The target was the stage 0 sporulation protein A homolog from Desulfosporosinus.

Target sequence: MSEYILVVDDQFSVRLFIQNALEQFGYEVKAVASGSECLCLATSLHRPSLILLDQNMPGMTGLQVLAQMAQDDQAKNIPVIMISGEEDLEASARSLGVCEILSKPLDLDHFLKTVRATLEKGTAKS

Starting minibinder: MSESKKLILYLLEKNKDYIDGLIIEPEGGKGIKVEISLKMPLSDKDKEVIKNKIKKAKKKIYKTDSIEEKYQTIAMLIVEILVFLKKKQ

Folding the sequences together gives this model.
Amino acid sequence: MSEYILVVDDQFSVRLFIQNALEQFGYEVKAVASGSECLCLATSLHRPSLILLDQNMPGMTGLQVLAQMAQDDQAKNIPVIMISGEEDLEASARSLGVCEILSKPLDLDHFLKTVRATLEKGTAKS
Amino acid sequence: MSESKKLILYLLEKNKDYIDGLIIEPEGGKGIKVEISLKMPLSDKDKEVIKNKIKKAKKKIYKTDSIEEKYQTIAMLIVEILVFLKKKQ
């Protein structure tokens, strides 16, 4: 099965922006609007190799998604980059094993470098 | 070439059915001229929505000194216009 990056953000324009930014470099990308959809894929047999997770979503926040992933033996090993726009709960995200935290507004050069570096660590070490 | 400029070019190539072209020119001081040519005919109401999206992007670009951030703002503008146009289909 092909590896893919999962983008989780409730704003369709943001999902499409990130998806196109990654796809131009040949990454396979899936994009979902909610934390529950994220958890469904993260606990499935065809798990993403990386999750780009927005903190500020209605219903289930990024931190709540991370906390639930931490309770699943397979999902807890998926690298996560969290994206947040304001005063972050950085200590909480780090305690739940997030790989990196990126601030909004995204710097696209920094964002792409961070994605690349995180995927290389995840595939090489595991 | 900046990553945002690459993304703009990618979006324009991929979406030729919606967007004919894009003109970005300096316009006195920190100002810019942004013109977007669309293949899809639009009502006056829908044209106004797109004009407002462009206006917001121009304000953001005016406040920004970084060329990379200016290109990133334009890339997001293109995405927002595409989202709007695709909902009209």

All structures and binding outcomes here were predicted by computation, and none was measured.

## Trial 1: E69K

E69K, in binder helix 3, ranked higher than the starting design and became the template. Glu69 had made no stable contact, whereas Lys69 grazed the target's Asp107. With so little contact, the gain probably came from putting a positive charge in place of a negative one near that acid.

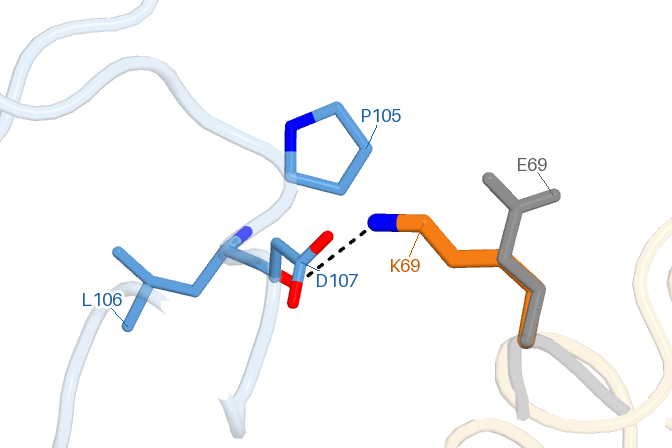
E69K near the target's Pro105, Leu106 and Asp107, with the old side chain gray, the new one orange and target residues blue. The close-ups each come from a single predicted structure, whose polar contacts are dashed; the description keeps to bonds found in a majority of the models.

## Trial 2: Y10H/M76I

Y10H/M76I ranked far lower than the template. Tyr10, in helix 1, had rested against the target's Asn20 and Gln24, and Met76, in helix 3, against its Phe17. The variant could not be placed reliably. Either the smaller histidine or the branched isoleucine may have spoiled the packing.

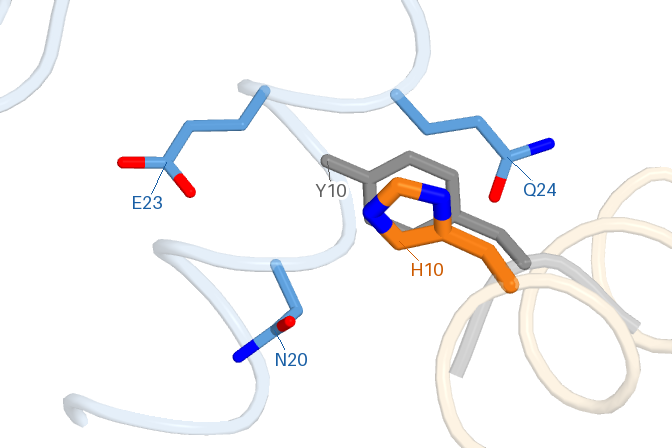
Y10H beside the target's Asn20, Glu23 and Gln24.

## Trial 3: E80S/V83I

The helix 3 pair E80S/V83I gave a much poorer predicted binder. Glu80 had only brushed the target's Ser13, while Val83 had packed against its Phe12. No dependable binding arrangement emerged, so crowding by isoleucine could not be distinguished from loss of the glutamate.

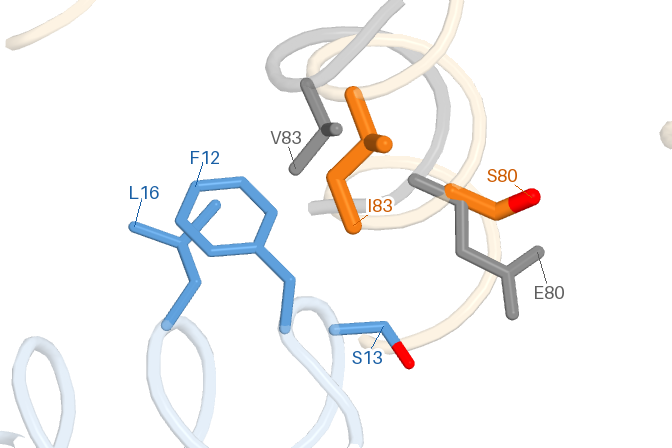
E80S/V83I with the target's Phe12, Ser13 and Leu16.

## Trial 4: M76F

M76F made a better predicted binder and was carried forward. Met76 had packed only against the target's Phe17; Phe76 reached Ser13 and Val14 too, although the binder's Gln72 lost its packing on Phe17. The broad, rigid ring probably covered this largely nonpolar patch of target helix more fully than methionine.

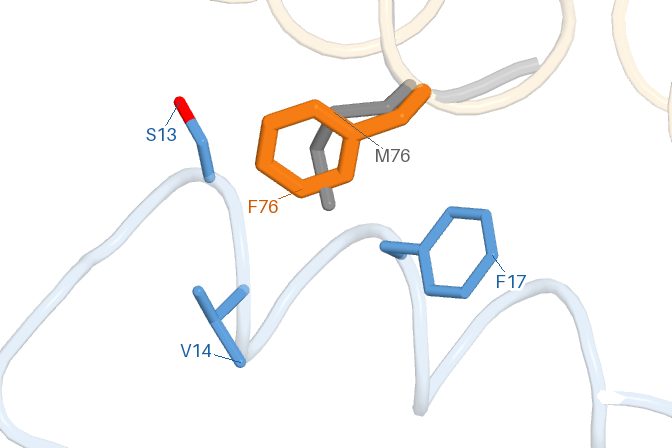
M76F with the target's Ser13, Val14 and Phe17.

## Trial 5: L7K

With L7K in helix 1, the design ranked far lower. Leu7 had sat among the target's Phe17, Asn20, Ala21 and Leu108, and the variant's placement was uncertain. Burying a charge in these mostly hydrophobic surroundings was probably too costly.

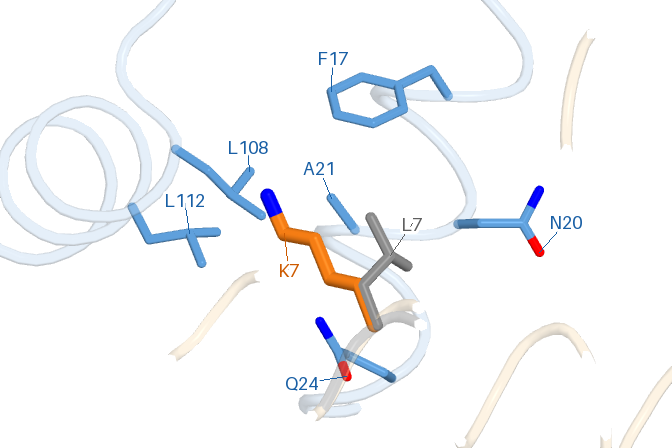
L7K, overlaid on the template's pose, with the target's Phe17, Asn20, Ala21 and Leu108.

## Trial 6: K69H

K69H left the ranking about level, and the template kept lysine. Lys69 by now lay against the target's Asp107, and His69 formed a hydrogen bond to that same residue. Either side chain appeared to be an acceptable partner for the acid.

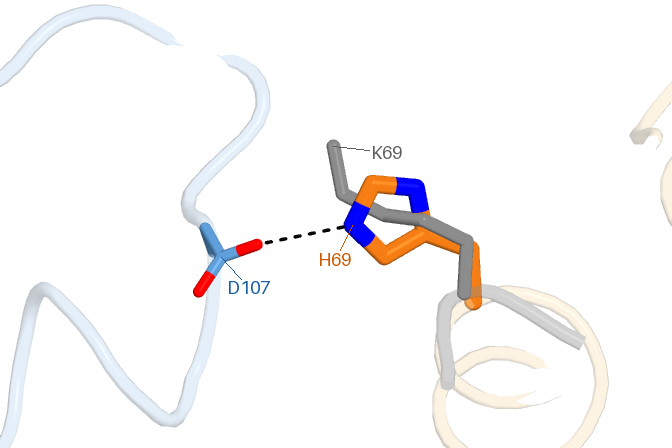
K69H beside the target's Asp107.

## Trial 7: K6R/F84V

K6R/F84V ranked higher, and both substitutions entered the template. In helix 1, Lys6 had scarcely reached the target's Gln24, while Arg6 packed against both Gln24 and Phe25. Position 84, in helix 3, had no lasting target contact with either residue. Arginine's flat guanidinium group suits amide and aromatic surfaces, a plausible source of the gain, but neither substitution was tested alone.

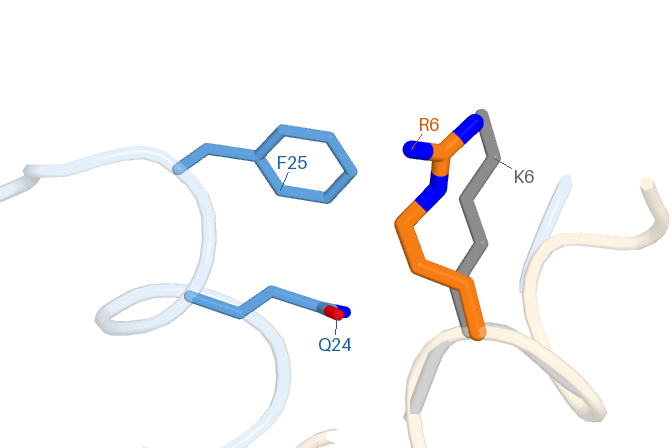
K6R with the target's Gln24 and Phe25.

## Trial 8: E3K/F76K

E3K/F76K was a far poorer predicted binder. Glu3, in helix 1, had contacted the target's Leu108, Leu112 and similarly charged Asp109. Lys3 exchanged Leu108 for Phe25 and formed a salt bridge with Asp109. Lys76 kept the target's Phe17 but lost Ser13 and Val14.

Elsewhere, the binder's Lys69 gained a salt bridge to the target's Asp107, its Leu7 a backbone hydrogen bond to Gln24, and its Tyr10 packing against Glu23. A charge replacing the Phe76 ring probably outweighed these additions, though the two substitutions were not separated.

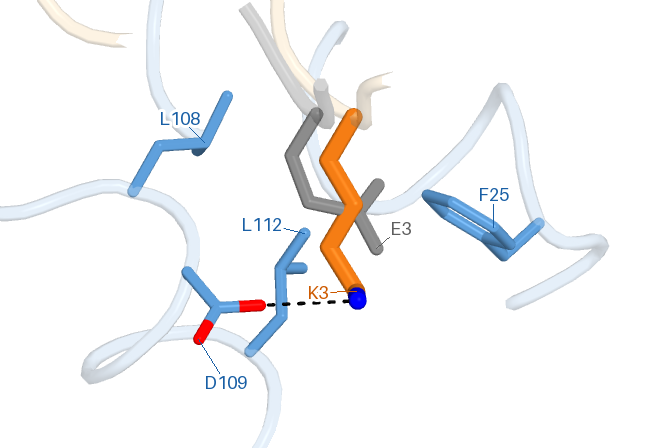
E3K with the target's Phe25, Leu108, Asp109 and Leu112.

## Trial 9: E3P

E3P ranked higher and was adopted. Pro3 kept contact with the target's Asp109 but gave up Leu108 and Leu112, and the binder's Leu7 also lost Leu108. Relief of the repulsion between Glu3 and Asp109 may have mattered more than the lost packing. Proline is also generally tolerated near the start of a helix.

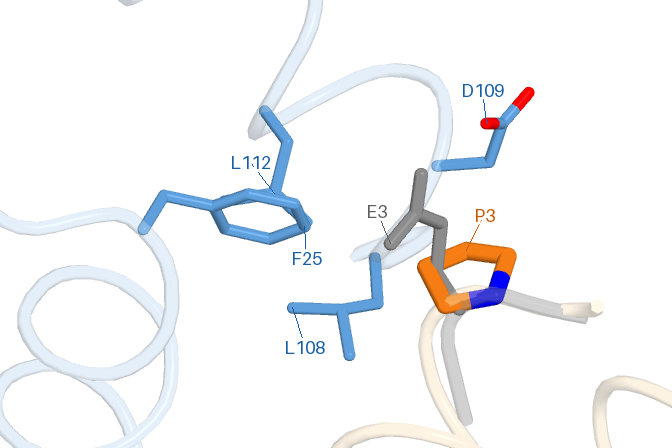
E3P with the target's Phe25, Leu108, Asp109 and Leu112.

## Trial 10: L7W

L7W produced a much poorer predicted binder. Leu7 had fitted against the target's Phe17, Asn20, Ala21 and Gln24, whereas tryptophan yielded no trustworthy complex. Hydrophobicity alone seemed insufficient here, since the indole was probably too bulky for the space.

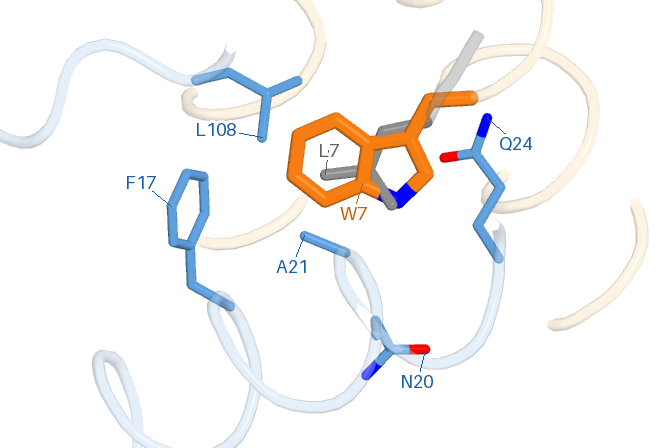
L7W with the target's Phe17, Asn20, Ala21, Gln24 and Leu108.

## Trial 11: Y10R

Y10R ranked lower than the template. In place of tyrosine's packing on the target's Asn20 and Gln24, Arg10 hydrogen-bonded to Asn20, lay against Glu23 and Gln24, and formed a salt bridge with Glu23. The binder's Leu7 lost its contact with Gln24. The new polar bonds, which compete with water, apparently did not repay the loss of the ring.

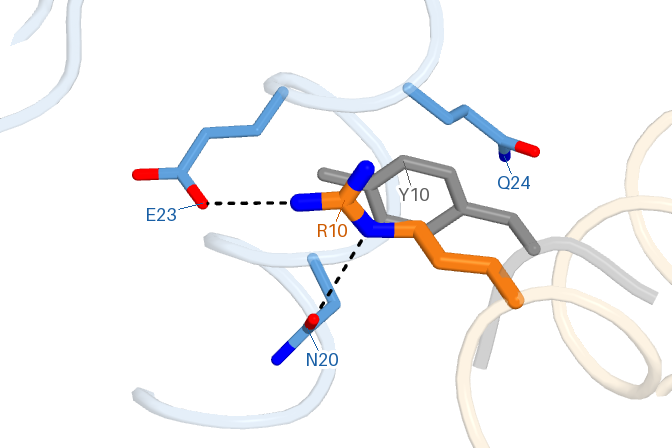
Y10R beside the target's Asn20, Glu23 and Gln24.

## Trial 12: P3F/K14T

P3F/K14T, both in helix 1, gave a poorer predicted binder. Phe3 added the target's Phe25, Leu108 and Leu112 to proline's contact with Asp109. Thr14, however, lost lysine's hydrogen bond to the target's Asn20 and its salt bridge with Glu23. That loss may have outweighed the added packing, but removing proline could also have contributed.

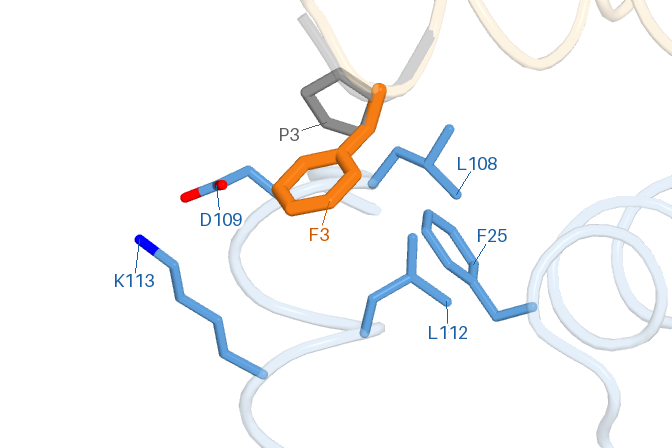
P3F with the target's Phe25, Leu108, Asp109, Leu112 and Lys113.

## Trial 13: Y10N

The design ranked lower with Y10N. Asn10 hydrogen-bonded to the target's Gln24 but lacked tyrosine's packing on Asn20 and Gln24. The binder's Pro3 gained a backbone hydrogen bond to Gln24, and its Val83 reached the target's Ser13. Again, added polar bonds seemed a poor exchange for a broad ring.

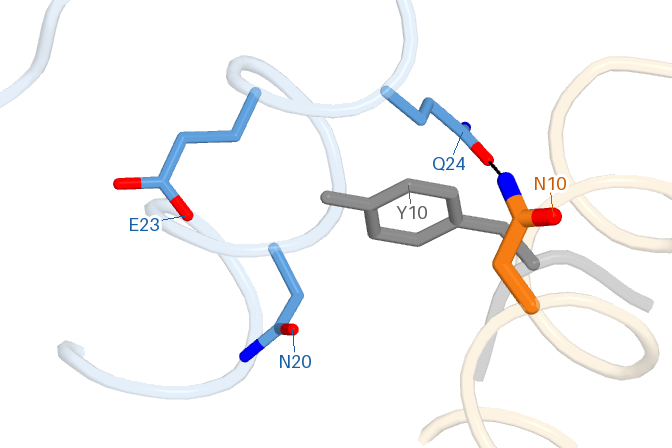
Y10N beside the target's Asn20, Glu23 and Gln24.

## Trial 14: Y10A

Y10A was also a poorer predicted binder. Ala10 still touched the target's Gln24 but no longer reached Asn20. The binder's Leu7 lost Gln24, while its Pro3 and Val83 picked up the target's Leu108 and Ser13, respectively. Together with the arginine and asparagine results, this suggested that tyrosine's value lay in spanning both target amides.

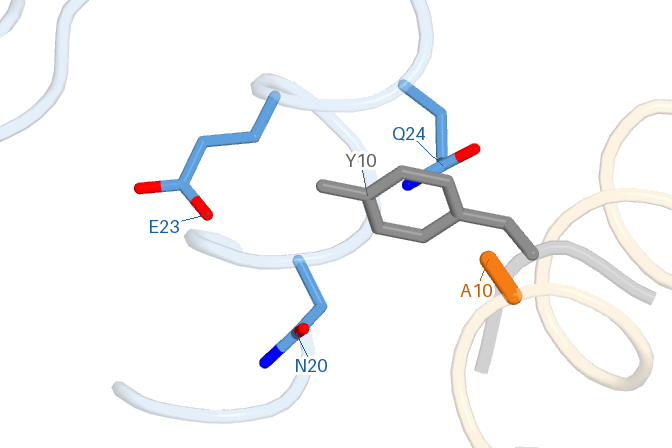
Y10A beside the target's Asn20, Glu23 and Gln24.

## Trial 15: L7K/V79I

L7K/V79I ranked far below the template. Leu7 had contacted the target's Phe17, Asn20, Ala21 and Gln24, and Val79, in helix 3, its Ser13, Leu16 and Phe17. The variant had no well-defined position on the target. Given trial 5, Lys7 could have accounted for the drop, leaving the effect of Ile79 unknown.

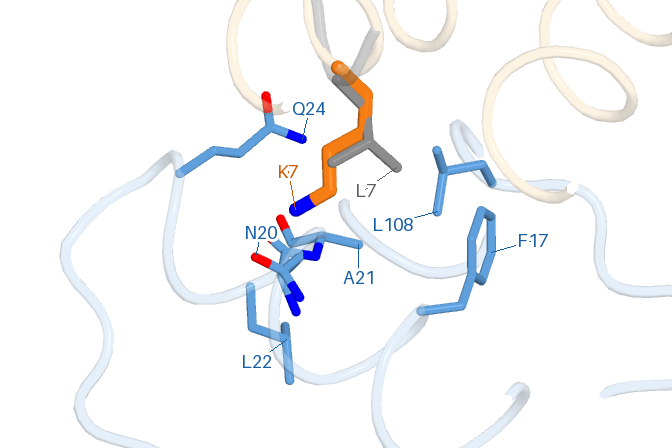
L7K, overlaid on the template's pose, with the target's Phe17, Asn20, Ala21 and Gln24.

## Trial 16: A75E

A75E, in helix 3, made a far poorer predicted binder. Ala75 had only lightly touched the target's Phe17, and the glutamate variant could not be positioned with confidence. A longer, charged side chain probably had neither room nor a suitable partner beside that ring.

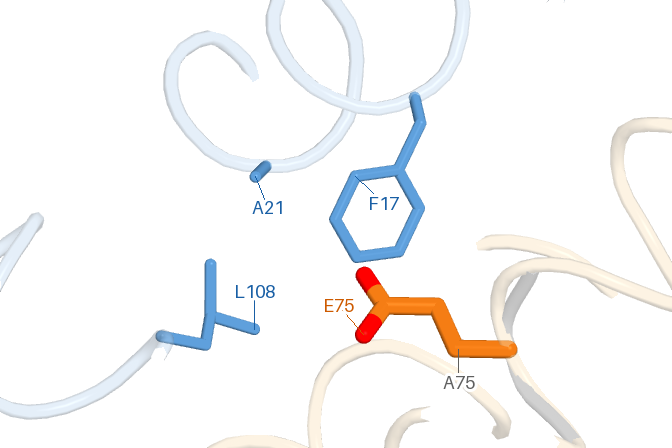
A75E, overlaid on the template's pose, with the target's Phe17, Ala21 and Leu108.

## Trial 17: Q72T

Q72T, in helix 3, ranked much lower. Gln72 had hydrogen-bonded to the backbone of the target's Leu106 and Leu108 and packed against Leu108. Thr72 merely skimmed these residues and Phe17. The binder's Pro3 and Leu7 gained contact with Leu108, but its Glu68 came near the target's similarly charged Asp107. Threonine was probably too short to reach the backbone where the target's loop enters a helix.

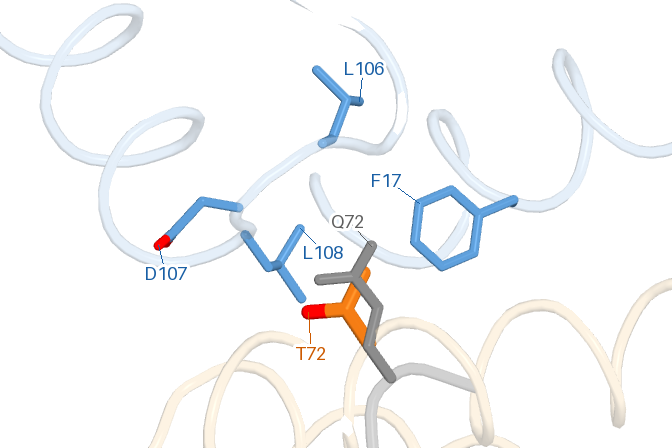
Q72T with the target's Phe17, Leu106, Asp107 and Leu108.

## Final design

The best design was the template from trial 9, carrying E3P/K6R/E69K/M76F/F84V. It ranked far higher than the start, and its interface was predicted with confidence.

Final sequence: MSPSKRLILYLLEKNKDYIDGLIIEPEGGKGIKVEISLKMPLSDKDKEVIKNKIKKAKKKIYKTDSIEKKYQTIAFLIVEILVVLKKKQ

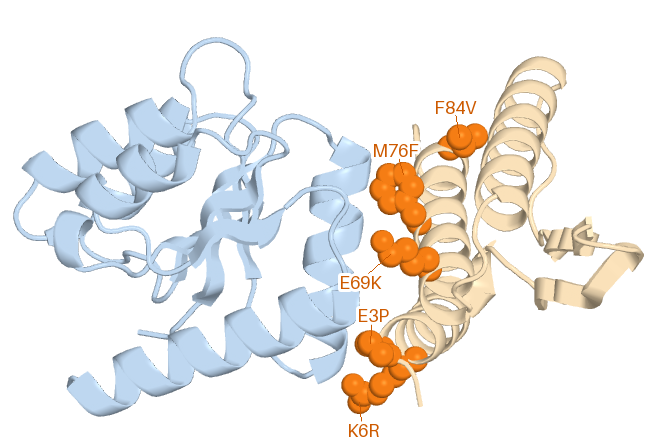
The final complex, with the target pale blue, the binder pale orange and side chains that differ from the start as orange spheres.

## What the predictions favored

The predictions favored closely fitted nonpolar side chains around the target's Phe17: leucine at binder position 7 and phenylalanine at 76, with a small alanine at 75. The binder's Val79 and Val83 extended this surface toward the target's Leu16 and Phe12, though neither was varied alone.

Around this core, they favored glutamine at binder position 72 to reach the target backbone at Leu106 and Leu108, and tyrosine at 10 to cover the target's Asn20 and Gln24. The binder's Lys14, paired with the target's Glu23, and its Arg6, against the target's Phe25, had support only from double substitutions. Near the target's Asp107 and Asp109, replacing binder acids was favored, with lysine or histidine at 69 and proline at 3.

The predictions argued against charge at binder positions 7, 75 and probably 76, a bulky ring at 7, shortening Gln72, and trading the Tyr10 ring for extra polar bonds.